Researcher: The target is an Immunity 22 family protein from an unclassified Stenotrophomonas, or possibly one domain of it.

Target sequence: MKVHWNDCGEGPTSDAPVELDLAQTQLVWSDEVRGVEGNFLGITDGSGNTVQFYFTEGIPDDVEDASHLTIVLVDFPVIEERGSYSKQVAIGEVAGLIAKVFEMGASYRSFSGLRFVEW

Starting minibinder: MAFLVRFPFDNDNDVDKEIVKKAFEDKGIVVLSIYDYKDDNGKDKVYLVILAPNSELREEAKDLLPEEVRAGAVSTFLAITKEQYEKLVKLKN

Backbone model:
Amino acid sequence: MKVHWNDCGEGPTSDAPVELDLAQTQLVWSDEVRGVEGNFLGITDGSGNTVQFYFTEGIPDDVEDASHLTIVLVDFPVIEERGSYSKQVAIGEVAGLIAKVFEMGASYRSFSGLRFVEW
Amino acid sequence: MAFLVRFPFDNDNDVDKEIVKKAFEDKGIVVLSIYDYKDDNGKDKVYLVILAPNSELREEAKDLLPEEVRAGAVSTFLAITKEQYEKLVKLKN
Repeated sequence: MKVHWNDCGEGPTSDAPVELDLAQTQLVWSDEVRGVEGNFLGITDGSGNTVQFYFTEGIPDDVEDASHLTIVLVDFPVIEERGSYSKQVAIGEVAGLIAKVFEMGASYRSFSGLRFVEW
Repeated sequence: MAFLVRFPFDNDNDVDKEIVKKAFEDKGIVVLSIYDYKDDNGKDKVYLVILAPNSELREEAKDLLPEEVRAGAVSTFLAITKEQYEKLVKLKN
């Protein structure tokens, strides 16, 4: 799938994404995209559906286990509806969601617990 | 790349939304939506959604808000392609 990301201003853009498999994408999320507010990873499937995982907050310096922090916005933009389907999730949930994106595609219809946010 | 930015801010001062819209548009930042709403706690806020054509303008966007609302404004953004940006520009209200 086509993957773009931001790590404090570094990374491939949405206009020039990199083709990655599941394992490569999981490594980018764990190792390249730091838990800093405004950092993100986006995935676009073969049908043009996109999901973004966006840090709404940075990981505090004194946290023992960051996986429980509910600081990631999962965001499925739908241009035709002029809005997105989104939810906040814990950092530890993201790896499973990325795996589901590779299995099912980046359509919001394959995911639960989303709220529509008009633009 | 371009960005869609959600940029709610507190409406304690009853800010003139047309002044806000003009400030962004004068810099080449498109305003998709600007309207009053109440958050989940019943607080009066303004919902602002903008399209920034690049990261430089996205980063400058907070400074375009009136000073009285600037400190409380928090943004989230979505990376979009230039093609998606152009499509959204055509769909604005």

Where does the binder sit?

Modeller: It covers target strand residues including F40, Q52, Y54, D75, P77 and R82, along with helical I79 and loop residues such as S14 and W119. The structures are computed rather than measured, and so is every effect on binding, which reflects a prediction model's assessment of the interface.

Researcher: The starting design is the current lead. Does a trial of Y47A with L88R gain or lose affinity?

Modeller: It loses a great deal of predicted affinity. In the binder's third strand, alanine gives up Y47's hydrogen bond to the target's E118 backbone. In its fourth helix, L88 rests against target I79 and W119, which arginine only grazes. The pose shifts, and binder R6 loses its salt bridge to target D75. Either replacement could be responsible.

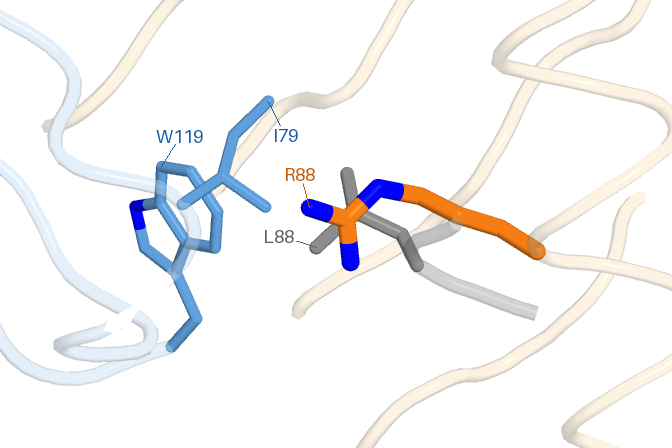
L88R beside target I79 and W119, with the old side chain gray, the new one orange and target residues blue. These views use one predicted model apiece and draw its polar contacts as dashes; the text goes by what most predictions agree on, which may be fewer bonds.

Researcher: Would you label L91F with K92R a gain, a loss or neutral?

Modeller: Neutral, by prediction, so neither is kept. Both sit in the fourth helix. L91 only brushes target I79 and R82, while F91 hydrogen bonds to R82 through its backbone. Neither lysine nor arginine at 92 makes a lasting contact.

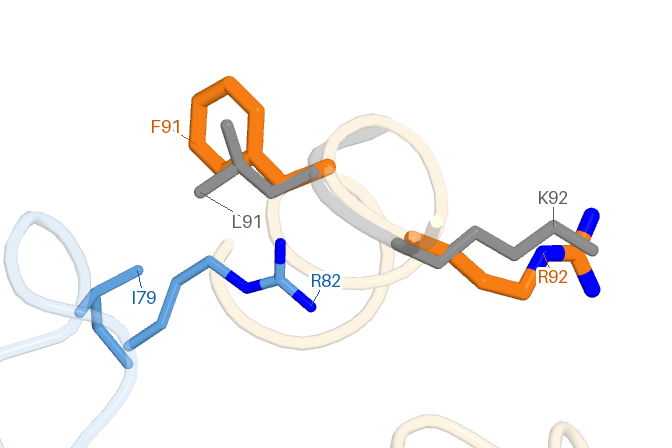
L91F and K92R with target I79 and R82.

Researcher: Does L78F with L88E make the binder stick better?

Modeller: No, predicted binding is far worse. L78, in the fourth strand, nestles among target Q52, P77 and W119, whereas phenylalanine keeps only P77. E88 trades contact with target I79 and W119 for a salt bridge to R82, which apparently cannot make up for the lost packing.

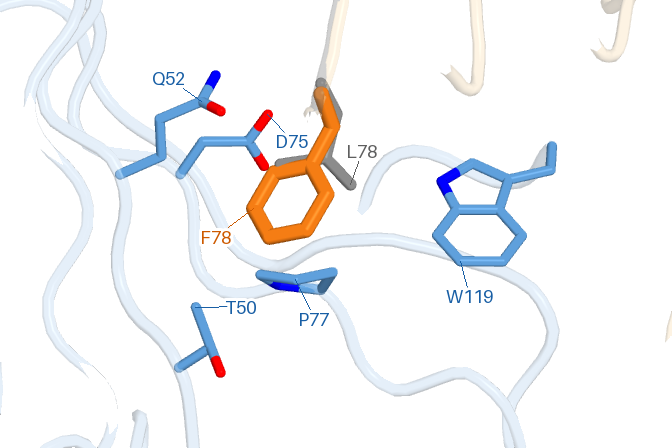
L78F among target Q52, P77 and W119.

Researcher: True or false: with Y47L and Q84E, the binder no longer binds as well as the current lead.

Modeller: False; it is expected to bind about as well, and the lead stays. Leucine drops Y47's hydrogen bond to the target's E118 backbone, but binder Y35 supplies one, perhaps compensating. At 84, in the fourth helix, glutamate lies against target I79 just as the similarly sized glutamine does.

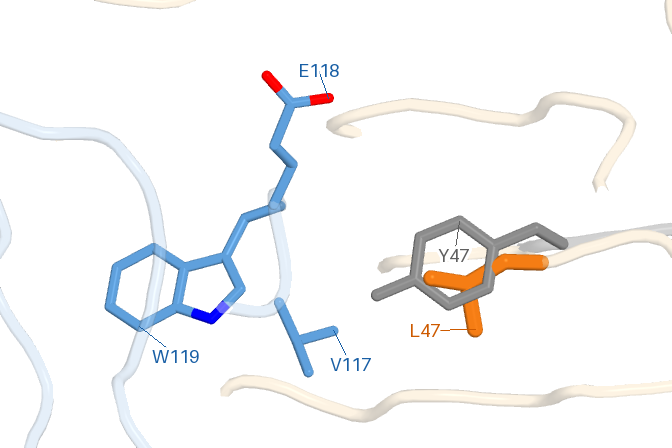
Y47L near target V117, E118 and W119.

Researcher: Would it bind better or worse after L78S and Q84L?

Modeller: Much worse, the prediction suggests. No reliable bound arrangement emerges, so the new contacts are unknown. Small, polar serine may be unable to reproduce leucine's packing against target Q52, P77 and W119, though Q84L could contribute.

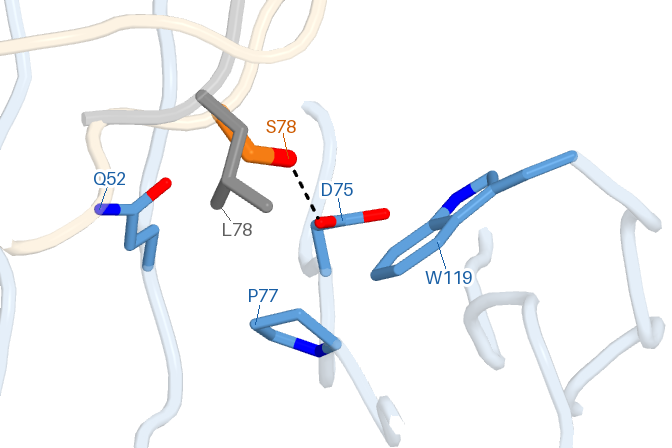
L78S with target Q52, D75, P77 and W119.

Researcher: Is binding worse or better with F77V and Q84F?

Modeller: Neither; predicted binding is about unchanged, and the pair is dropped. In the fourth strand, valine retains the backbone hydrogen bond to target Q52 and contact with Y54, but lets go of G38 and F40. F84 extends its reach from target I79 to P77 and W119, so gains and losses may cancel.

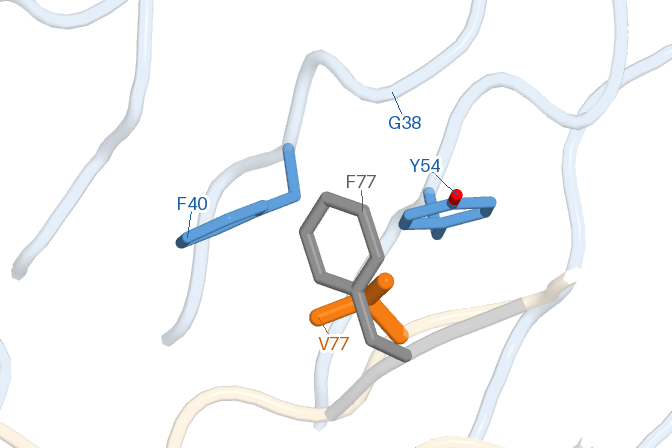
F77V beside target G38, F40 and Y54.

Researcher: Tell me whether M1N with L88F gains or loses affinity.

Modeller: It loses heavily in the prediction. At the binder's N-terminus, asparagine keeps methionine's contact with target T13 and hydrogen bonds to S14. F88, like leucine, meets target I79 and W119. Binder F3 and K82 lose packing against target F40 and D15 respectively, but the contacts do not clearly explain so large a drop.

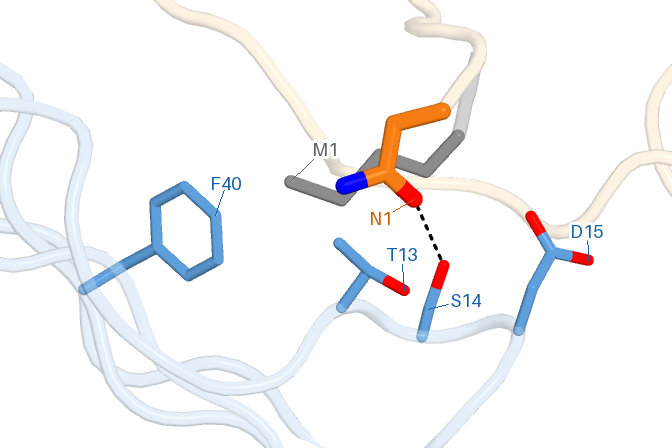
M1N near target T13, S14 and D15.

Researcher: Gain, loss or neutral for L4Y with L32P?

Modeller: A large predicted loss. In the first strand, L4 touches target W119; tyrosine adds D75, P77 and S84, with a hydrogen bond to D75. In the second strand, P32 loses leucine's packing and backbone hydrogen bond with target R82. Proline lacks an amide hydrogen and may distort the strand, although the bulky tyrosine could also be at fault.

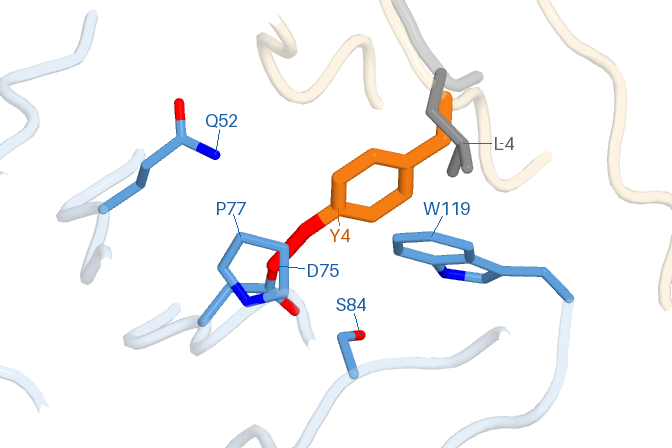
L4Y among target D75, P77, S84 and W119.

Researcher: In your view, do L78E and L91Y improve the binder's hold?

Modeller: No, modelled binding is much weaker. Y91 leans on target R82 more than leucine does, but E78 only skims target Q52 and P77 and loses W119, and the binder moves. A charge is probably unwelcome in this largely nonpolar spot.

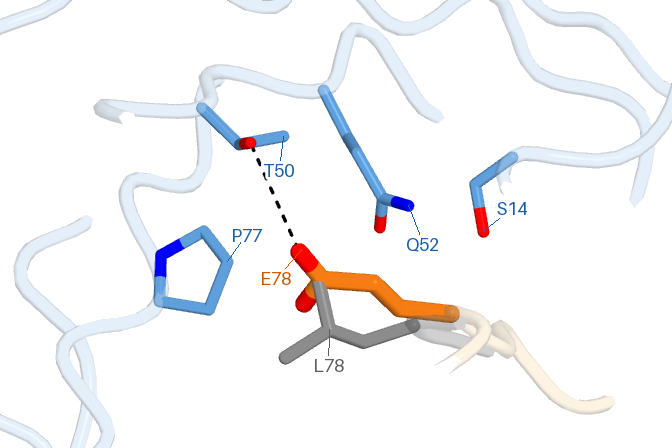
L78E with target S14, T50, Q52 and P77, the old binder laid onto the new pose.

Researcher: True or false: V49L with L78N binds less well than the current lead.

Modeller: True, far less well by prediction, with no dependable pose to inspect. In the lead, third-strand V49 and L78 both touch target W119. Polar asparagine may suit that ring poorly, or the larger residue at 49 may crowd it.

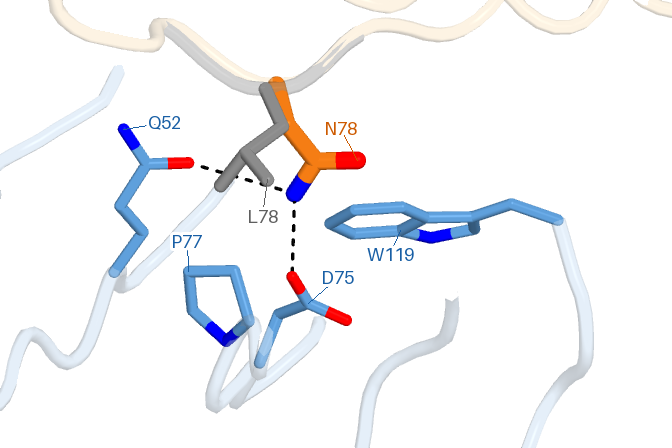
L78N with target Q52, D75, P77 and W119.

Researcher: Would binding be better or worse after L4A and L88Y?

Modeller: Far worse, as computed. Alanine loses L4's contact with target W119, presumably because it is too short. Y88 preserves leucine's contacts with target I79 and W119, yet binder L32 comes away from target R82. The two effects cannot be separated.

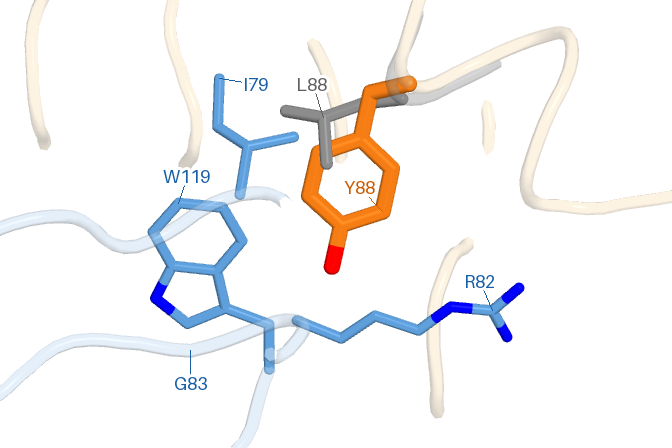
L88Y beside target I79, R82 and W119.

Researcher: Is binding worse or better with A79L and K92E?

Modeller: It is predicted to be much worse. Fourth-strand A79 touches target F40 and makes a backbone hydrogen bond to Q52. Leucine keeps both and adds target H4, T13 and S14, while previously unengaged position 92 gains a salt bridge to target R82. Binder F3 loses target F40, possibly through crowding, but the contacts offer no clear explanation.

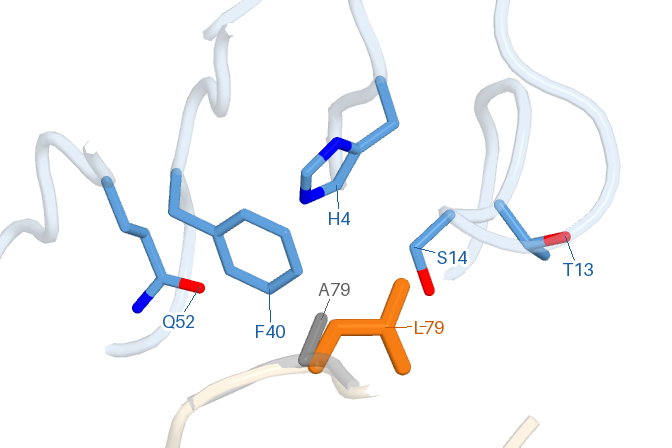
A79L among target H4, T13, S14, F40 and Q52.

Researcher: Does the L4F and L32F variant gain or lose affinity?

Modeller: It loses predicted affinity. Both phenylalanines touch target W119, as the leucines do, but position 32 gives up target R82, and binder L78 loses W119. Two added rings may compete for room around one tryptophan.

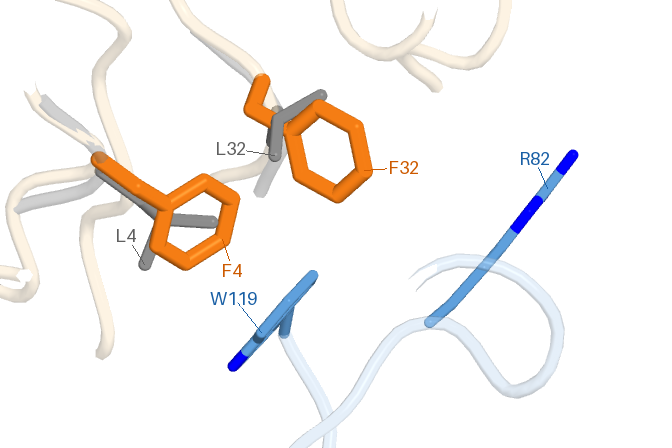
L4F and L32F with target R82 and W119.

Researcher: How would you label L78A with K92G: gain, loss or neutral?

Modeller: Loss, and a large one in the prediction. Alanine loses leucine's packing against target P77 and W119 and scarcely reaches Q52, while G92 adds only a glancing contact with target R82. This suggests that position 78 needs size as well as nonpolar character, though glycine may also loosen the helix.

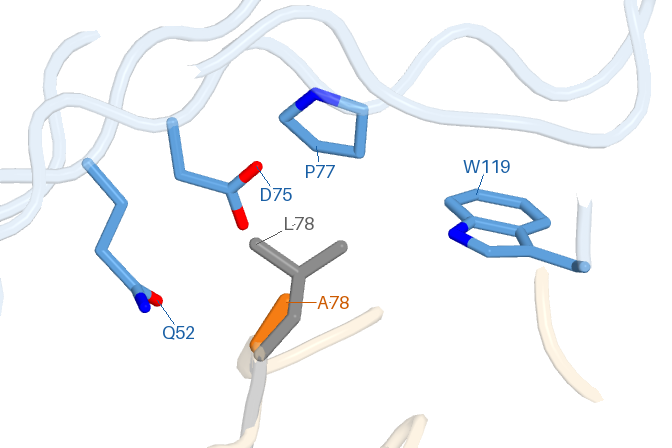
L78A with target Q52, D75, P77 and W119.

Researcher: Do M1Q and L32F make the binder stick better?

Modeller: Yes, predicted binding improves, and this becomes the current lead. Where methionine only lies against target T13 and S14, glutamine keeps T13 and hydrogen bonds to both the backbone and side chain of S14, a plausible match for this polar loop. F32 loses the backbone hydrogen bond to target R82 but, with binder L4 retained, packs against both R82 and W119. Neither replacement can take sole credit.

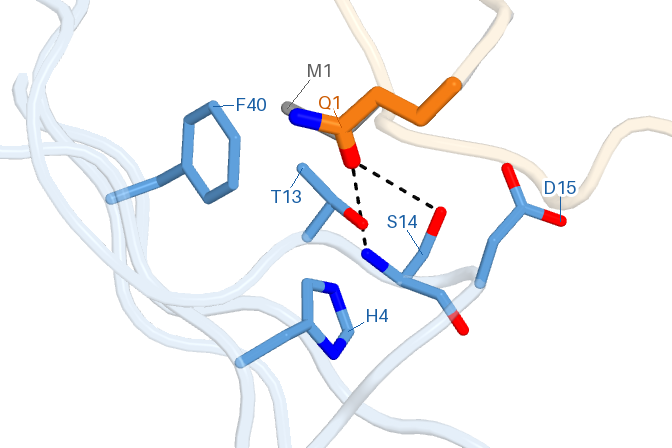
M1Q near target T13, S14 and D15.

Researcher: True or false: with F32N and L78Y, binding falls short of the current lead.

Modeller: True, it is expected to bind less well. N32 exchanges phenylalanine's packing against target R82 and W119 for a hydrogen bond to the W119 backbone. Y78 loses target P77 and W119 and hardly meets Q52. The lost nonpolar contact probably outweighs the new bond.

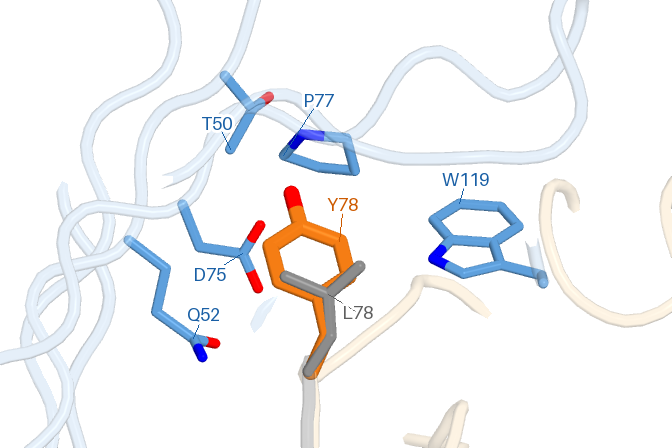
L78Y among target Q52, P77 and W119.

Researcher: Would the binder do better or worse after P8S and Y35R?

Modeller: Better, by prediction, and both are carried forward. Second-strand Y35 only brushes target E118, whereas arginine hydrogen bonds to the backbones of E118 and W119. Its long, positive side chain plausibly suits this acidic end of the target chain. Position 8 has no stable target contact either way, but removing proline could help the first strand, so the credit remains unassigned.

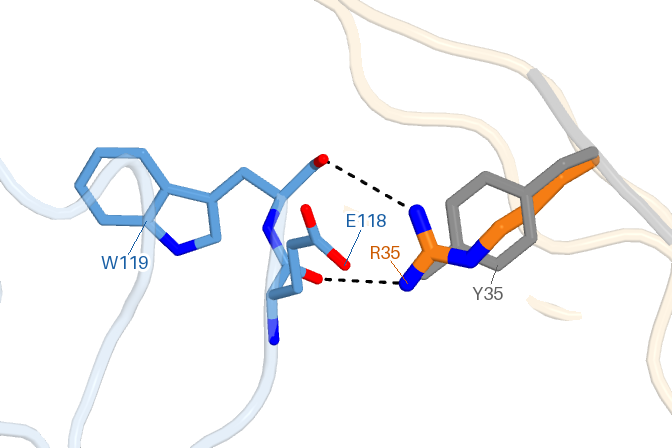
Y35R beside target E118 and W119.

Researcher: Which design is best overall?

Modeller: The one carrying M1Q, P8S, L32F and Y35R. It is predicted to bind better than the start, with a confidently modelled interface.

Final sequence: QAFLVRFSFDNDNDVDKEIVKKAFEDKGIVVFSIRDYKDDNGKDKVYLVILAPNSELREEAKDLLPEEVRAGAVSTFLAITKEQYEKLVKLKN

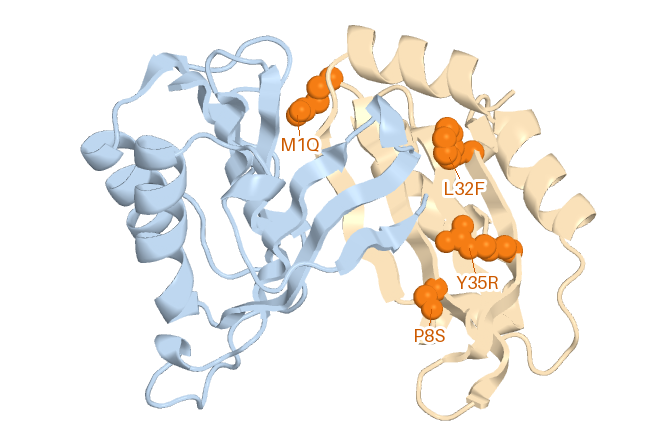
The final complex, with the target pale blue, the binder pale orange and side chains that differ from the start as orange spheres.

Researcher: What does this target want from a binder?

Modeller: The predictions favor a binder strand whose backbone hydrogen bonds to target Q52 from positions 77 and 79, and to target S14 from 80. They also favor nonpolar packing around target W119 from binder L4, F32, V49, L78 and L88. Polar groups complete the interface: binder Q1 at target S14, R6 at target D75, and R35 at the target's terminal backbone. Binder positions 47, 77, 84 and 91 appear more tolerant.

Because the replacements come in pairs, rules for single positions are inferences. Still, the predictions favor keeping leucine at binder positions 4, 78 and 88, since every trial replacing one fares worse; at 78, that covers small, polar, charged and aromatic alternatives. They also argue against proline or asparagine at 32, enlarging A79, and trading the packing around target W119 for an extra hydrogen bond or salt bridge.